# An antibody Fv against a Chroococcales lipoprotein

The target is a lipoprotein from Chroococcales, possibly a single domain of it.

Target sequence: MSEESQSQVKENQQLPASVLKAVQNDLSKQTNLPAEEFKLMNATHESWTDGCLGLAKPDEMCSQALIDGWRVVITREKQTWVYRTDTNGRVIRQEN

Starting Fv: VH: EVQLVESGGGLVQPGRSLRLSCAASGFTFSDYQMHWVRQVPGKGLEWVSGINPEGVGAGYVKSVKGRFTISRDNAKNSLYLQMNSLRAEDTALYYCVKTPDLLKPDDGSESWGQGTLVTVSS VL: DIQMTQSPSTLSASVGDRVTITCRASQSVKHNLAWYQQKPGKAPKFLIYKASTLDRGTPSRFSGSGDGTEFSLTISSLQPDDFATYYCLERIFVPFTFGQGTKVEIK

The two are predicted to dock like this:
């Protein structure tokens, strides 16, 4: 498989800027560090099985809906964070 | 035949409490999410609260969170809404609603009771 | 929270007319949208789920379409039984939100 074919496949899986921004801003709020210090490590397309993105809190009811979105891995220095999101980052949840 | 019968509505003063009940029959109650939806007479519908089949996971509209508590007793096929610190804007007809699992094909239809009227007035 | 806006608020029509009601979401709900019919003094009746799937017992003259933020309910040939108020509901994220309703009345 040529490098052009693999580049086109990777390019077609681009994370929307709105999702990255939502995750970076959430981490910035948690840490009081600038959002741009949080770097995208990896992102994959996912179909989550409920409105809580599979991350329901113990006492939480979630919608019975399939949610297209992303699993986003963010790094800063030696720390990593994993988020689940809907397609455009309007809903985000932290895995860890 | 699915039947949902609400009770416990009435006239109460602001700040007081009421407990609504919904008796369910005609289906395996413990398999389904259940909900309360309210409607001010002559106005639109508002989802109020919902609860998972096992009775632990719950959700609320922002205006009632912390004041209302949804619960269920699967042995009695009953759904409840404990309404504390009632306000004039809580005045409405309250419906009990059974929803199917919309991720499963042919899991039946959504069913509504006829409602119980809550009037909060001084 | 997601905001749901229906239009028109009131629609006057005659038996036999093709009627279209629209519902707009403030953000994507994908196809997680339901439609309800309500007559005065009665509980709402479930019509359509997943934007376009008819509930059992919904007459075939009803159809739903849309995905994302824009949705329509269409009645292909209005019948006397169809004069009612119609509501959309998003069911993608708790809390769920109804549209404000569309009243379909006799012209």
């Amino acid at each position: 498989m040529s490098e052009e074919s693999q580049s086109q496949v990777k390019e077609n899986q681009q994370l929307p800027a709105s999702v990255l921004k939502a995750v970076q801003n959430d981490l910035s709020k948690q840490t009081n560090l600038p959002a741009e210090e949080f770097k995208l490590m990896n992102a994959t397309h996912e179909s989550w099985t409920d409105g809580c993105l599979g991350l329901a809190k113990p006492d939480e009811m979630c919608s019975q809906a399939l949610i297209d979105g992303w699993r986003v891995v963010i790094t800063r220095e030696k720390q990593t964070w994993v988020y689940r999101t809907d397609t455009n980052g309007r809903v985000i949840r932290q895995e860890n | 035949e699915v039947q949902l019968v609400e009770s416990g509505g009435g006239l109460v003063q602001p700040g007081r409490s009421l407990r609504l009940s919904c008796a369910a029959s005609g289906f395996t109650f413990s398999d389904y999410q259940m909900h309360w939806v309210r409607q001010v007479p002559g106005k639109g519908l508002e989802w109020v609260s919902g609860i998972n089949p096992e009775g632990v996971g719950a959700g609320y509209v922002k205006s009632v969170k912390g004041r209302f508590t949804i619960s269920r007793d699967n042995a009695k096929n009953s759904l409840y809404l404990q309404m504390n610190s009632l306000r004039a804007e809580d005045t409405a007809l309250y419906y009990c609603v059974k929803t199917p699992d919309l991720l499963k094909p042919d899991d039946g239809s959504e069913s509504w009771g006829q409602g119980t009227l809550v009037t909060v007035s001084s | 929270d997601i905001q749901m806006t229906q239009s028109p608020s009131t629609l006057s029509a005659s038996v036999g007319d093709r009627v279209t009601i629209t519902c707009r979401a403030s953000q994507s709900v994908k196809h997680n949208l339901a439609w309800y019919q309500q007559k005065p003094g009665k509980a709402p009746k479930f019509l359509i789920y997943k934007a376009s799937t008819l509930d059992r017992g919904t007459p075939s003259r009803f159809s739903g379409s849309g995905d994302g933020t824009e949705f329509s309910l269409t009645i292909s040939s209005l019948q006397p039984d169809d004069f009612a108020t119609y509501y959309c509901l998003e069911r993608i994220f708790v809390p769920f939100t109804f549209g404000q309703g569309t009243k379909v009345e006799i012209k």

The site centres on the target's loop from D59 to L66. It also takes in loop residues G51, T87 and R90 and strand residues I67, D68, D86 and V91. Numbering is sequential along each chain rather than by an antibody scheme, and binder residues are marked VH or VL.

Every structure and outcome here is a computed view of the interface, not a laboratory result. Each mutant is made from, and compared with, the best design so far, called the parent.

## The heavy chain over the central loop

Problem: Would you expect VH I51Y+A58W to loosen the binder's hold on the target?

Solution: Yes, the predicted hold loosens greatly. In the parent's CDR-H2, VH I51 grazes target M61, while VH A58 pairs backbone to backbone with target D59 and M61. The mutant has no reliable placement. Aromatic bulk may disturb that pairing, though neither change is tested alone.

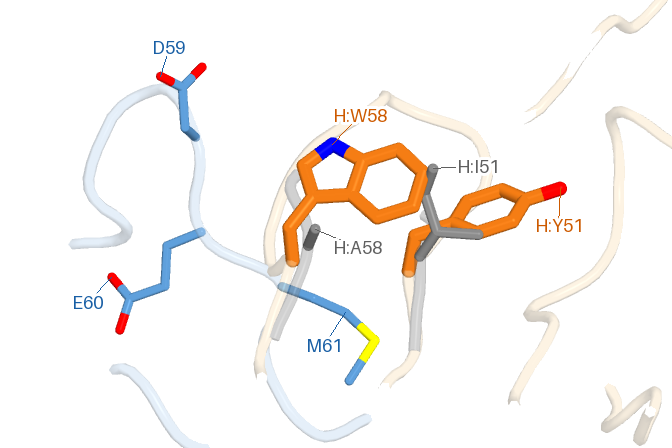
VH I51Y+A58W near target D59, E60 and M61, with old side chains gray, new ones orange and target residues blue. These views use one predicted model apiece and draw its polar contacts as dashes; a bond that most other predictions lack is treated as absent in the text.

Problem: Does VH A58V+L103T reduce affinity?

Solution: Yes, predicted affinity decreases. VH V58 keeps the backbone pairing. In CDR-H3, VH L103 rests against target Q64 and A65, whereas threonine meets A65 and L66. VH L102 gains a backbone bond to target Q64, but VH N52 leaves target M61 and VL F93 leaves target G51. The lost packing may outweigh the gain.

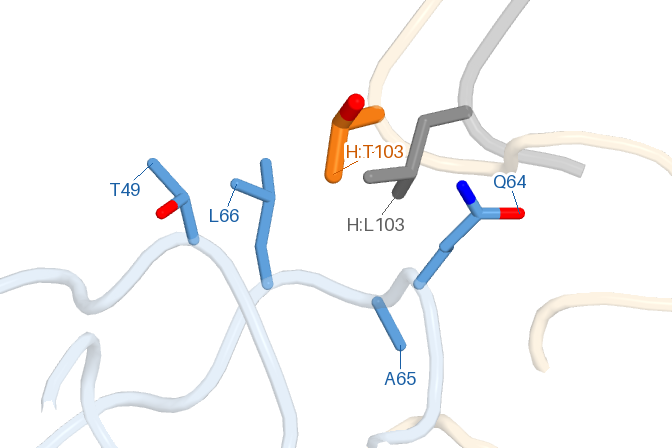
VH L103T beside target Q64, A65 and L66.

Problem: Put plainly, does VH G50R+P100E help or harm binding?

Solution: It harms predicted binding severely. VH G50 in CDR-H2 only brushes target M61, as VH P100 in CDR-H3 does target Q64. With long, charged replacements, no trustworthy pose emerges. Crowding or the loss of proline's rigidity could be responsible.

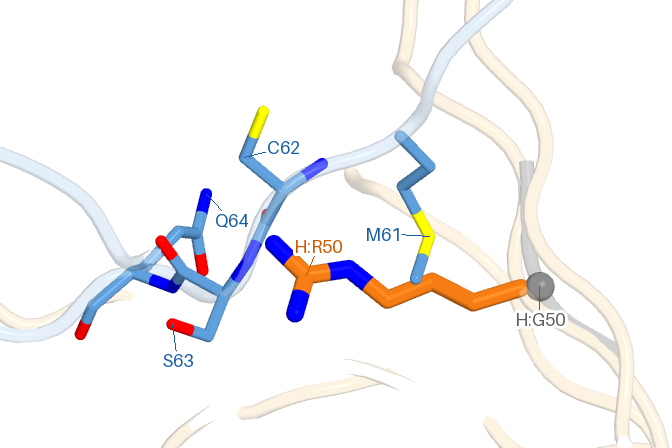
VH G50R near target M61, C62, S63 and Q64.

## CDR-L3 and the first loop of each chain

Problem: Does VL F93I help or hurt?

Solution: It hurts badly in the prediction. VL F93 in CDR-L3 covers target G51, I67 and V91, and with isoleucine the complex cannot be placed reliably. Both residues are hydrophobic, so this patch probably needs the ring's reach and flat face.

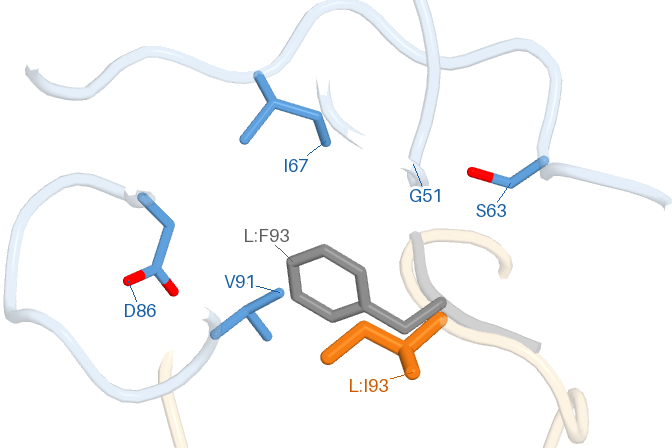
VL F93I near target G51, I67 and V91.

Problem: Would you expect VH Q33F + VL K30D to loosen the hold?

Solution: No, the modelled hold tightens, and this mutant becomes the parent. VH F33 in CDR-H1 keeps glutamine's packing against target M61 and Q64 but gives up its hydrogen bond to the target C62 backbone. A ring plausibly suits the methionine.

In CDR-L1, VL K30's salt bridge to target D68 gives way to a hydrogen bond from VL D30 to that residue's backbone, despite the neighbouring negative charges. VL N32 gains a bond to the target L66 backbone, and VH N52 leaves target M61. The credit belongs to the pair.

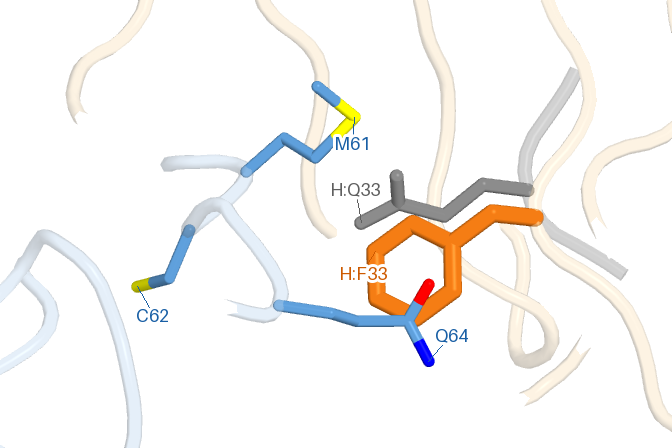
VH Q33F beside target M61, C62 and Q64.

## Around target M61

Problem: Does VH G50T reduce affinity?

Solution: Yes, computed affinity falls sharply. Glycine's glancing contact with target M61 is slight, yet threonine leaves no dependable pose. Perhaps there is no room for a branched side chain.

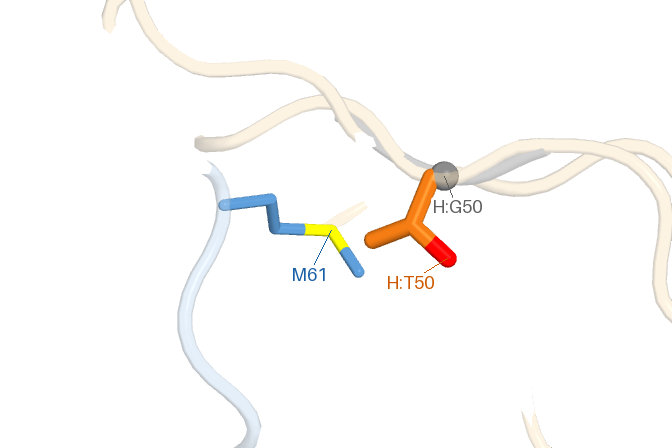
VH G50T near target M61.

Problem: In plain terms, does VH G50Q help or harm binding?

Solution: It greatly harms predicted binding, again without a credible pose. Flexible glutamine fares like branched threonine, suggesting that glycine provides either clearance beside target M61 or a necessary backbone shape.

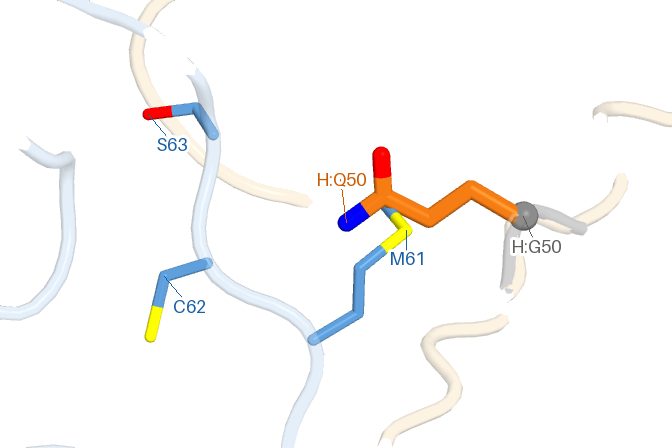
VH G50Q near target M61, C62 and S63.

Problem: Does VL F96G help or hurt?

Solution: It hurts the modelled binding badly. VL F96 in CDR-L3 lies against target M61 and S63, while glycine makes no lasting contact. VH W47 leaves target M61, and VH A58 loses its backbone pairing. New contacts from VH H35 and T99 to target Q64, and from VH V56 to target D59, do not compensate. The ring seems to help seat the target loop.

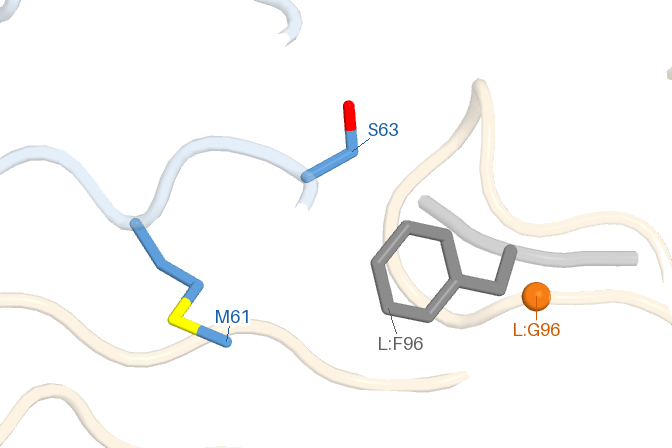
VL F96G beside target M61 and S63.

Problem: Would you expect VH G50L + VL I92S to loosen the hold?

Solution: Yes, it is predicted to loosen greatly, and the pose shifts. VH L50 meets target L66 instead of M61. VL I92 in CDR-L3 touches target I67 and bonds through its backbone to target S63, whereas serine hydrogen-bonds to target R84. The earlier VH G50 mutants make leucine the likelier cause, though serine may contribute.

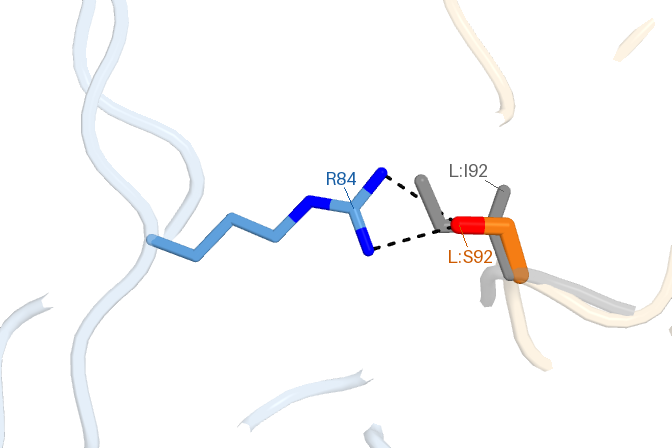
VL I92S with target R84.

## From target Q64 to the flanking strands

Problem: Does VH V56S+T99E reduce affinity?

Solution: No, predicted affinity increases, giving a new parent. VH position 56 in CDR-H2 skims target D59 both before and after. In CDR-H3, VH T99 hardly reaches target Q64, but the longer glutamate, a natural partner for an amide, hydrogen-bonds to it. The VH P100 backbone also bonds to target Q64, while VL V94 leaves target M61. Glutamate is an appealing explanation, but it is not tested alone.

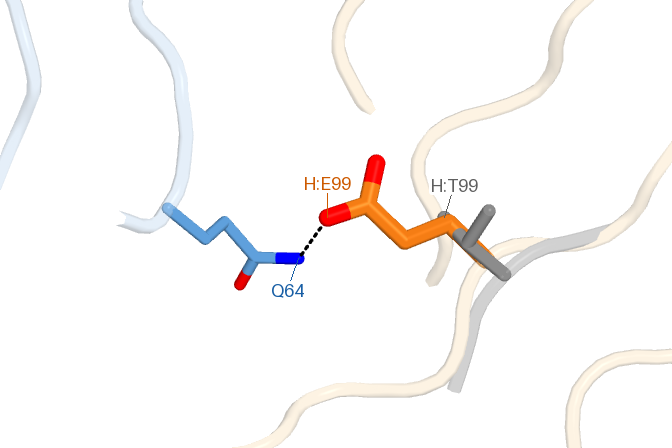
VH T99E beside target Q64.

Problem: Simply put, does VL D30G+R91P help or harm binding?

Solution: It harms predicted binding severely. VL G30 loses the bond to the target D68 backbone. VL R91 in CDR-L3 brushes target S63 and A65, and proline only S63. VL I92 gains contact with target A65, but VL F93 leaves target G51 and VH P100 lets go of target Q64. Both changes alter backbone flexibility, so either might reshape the loops.

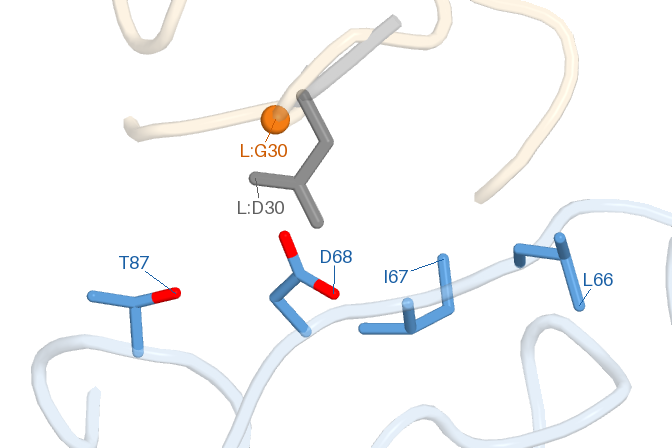
VL D30G near target L66, I67, D68 and T87.

Problem: Does VL Q27Y+N32F help or hurt?

Solution: Neither, according to the prediction, so the parent stays. In CDR-L1, VL Q27 touches and hydrogen-bonds to target R90. Tyrosine spreads across target D86, N88 and R90, bonding to D86 and the R90 backbone. VL F32 keeps contact with target A65 and trades the L66 backbone bond for packing. The bonds from VL D30 and VH P100 also vanish, so gains and losses may cancel.

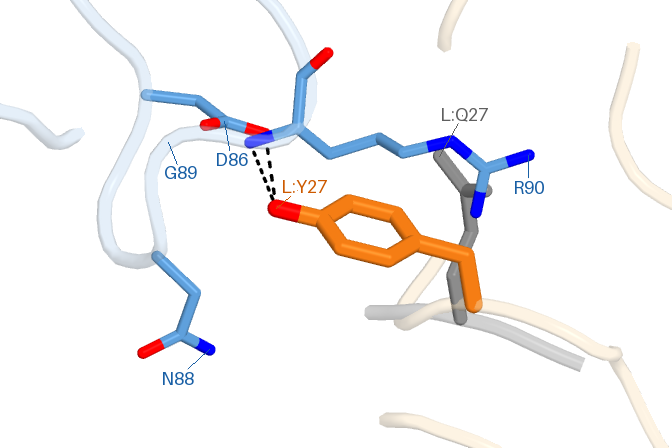
VL Q27Y beside target D86, N88 and R90.

## The light chain along target S63 to D68

Problem: Would you expect VL I92A to loosen the hold?

Solution: No, the computed hold tightens, and this mutant is carried forward. Alanine keeps the backbone bond to target S63 but gives up contact with target I67, and the bond from VH P100 to target Q64 disappears. The contacts do not explain the gain, though less bulk may ease the fit.

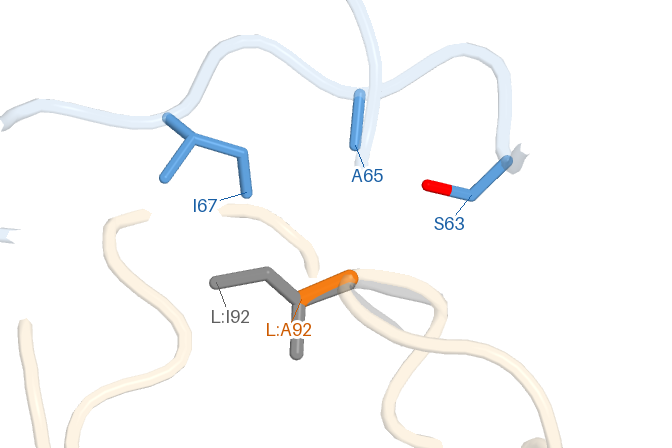
VL I92A beside target S63, A65 and I67.

Problem: Does VL D30E reduce affinity?

Solution: Yes, modelled affinity decreases. Glutamate keeps the bond to the target D68 backbone, and adds packing against target I67 and D68 and a hydrogen bond to target T87. More contacts need not be better: the longer chain may be costly to immobilize, and its charge still sits near target D68.

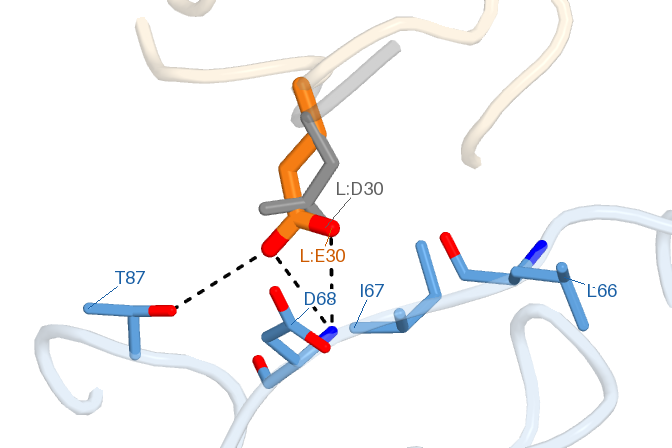
VL D30E beside target I67, D68 and T87.

Problem: Plainly, does VL F96N help or harm binding?

Solution: It harms predicted binding. Asparagine replaces the ring's packing against target S63 with a hydrogen bond. The backbone bond to target S63 passes from VL A92 to VL F93. VH P100 and L102 engage target Q64, but VH H35 leaves target M61. As with glycine, removing the ring appears to weaken the enclosure around that methionine.

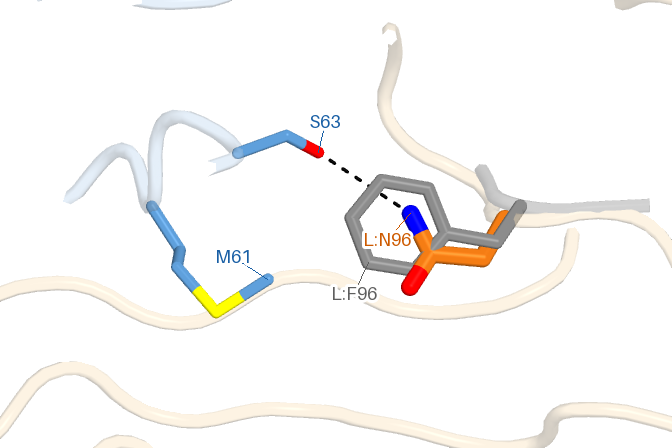
VL F96N beside target M61 and S63.

## CDR-H1 and CDR-H2

Problem: Does VH F33N+G59Q help or hurt?

Solution: It hurts greatly in the prediction, leaving no reliable pose. In the parent, VH F33 rests against target M61 and Q64, and VH G59 in CDR-H2 grazes target M61. Losing the ring, crowding the methionine, or both could explain this.

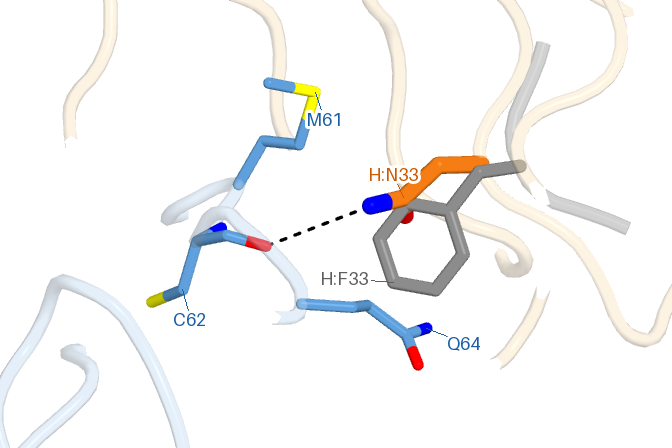
VH F33N near target M61, C62 and Q64.

## The whole interface

The best design carries VH Q33F+V56S+T99E and VL K30D+I92A. It is predicted to bind far better than the start, with a confidently modelled interface.

Final Fv: VH: EVQLVESGGGLVQPGRSLRLSCAASGFTFSDYFMHWVRQVPGKGLEWVSGINPEGSGAGYVKSVKGRFTISRDNAKNSLYLQMNSLRAEDTALYYCVKEPDLLKPDDGSESWGQGTLVTVSS VL: DIQMTQSPSTLSASVGDRVTITCRASQSVDHNLAWYQQKPGKAPKFLIYKASTLDRGTPSRFSGSGDGTEFSLTISSLQPDDFATYYCLERAFVPFTFGQGTKVEIK

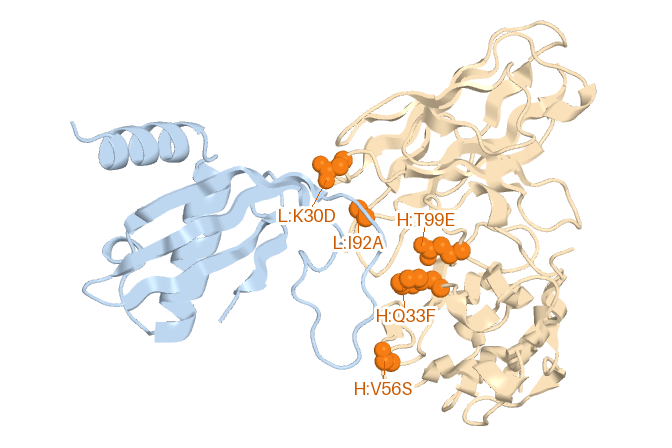
The final complex, with the target pale blue, the binder pale orange and side chains that differ from the start as orange spheres.

What does this target want? The predictions favor aromatic rings at VL 93, over target G51, I67 and V91, and at VL 96, against target S63. They favor glycine at VH 50 and alanine at VL 92, whose backbone bonds to target S63.

On evidence from paired changes, they also favor phenylalanine at VH 33, joining VH H35 against target M61, and glutamate at VH 99 for target Q64. Alanine at VH 58 preserves the backbone pairing with target D59 and M61. In CDR-L1, VL D30 and N32 bond to the target's backbone, while VL S26 and Q27 meet target R90.

The predictions argue against adding a side chain at VH 50, removing either CDR-L3 ring, or lengthening VL D30 to glutamate. Extra contacts alone do not ensure better predicted binding.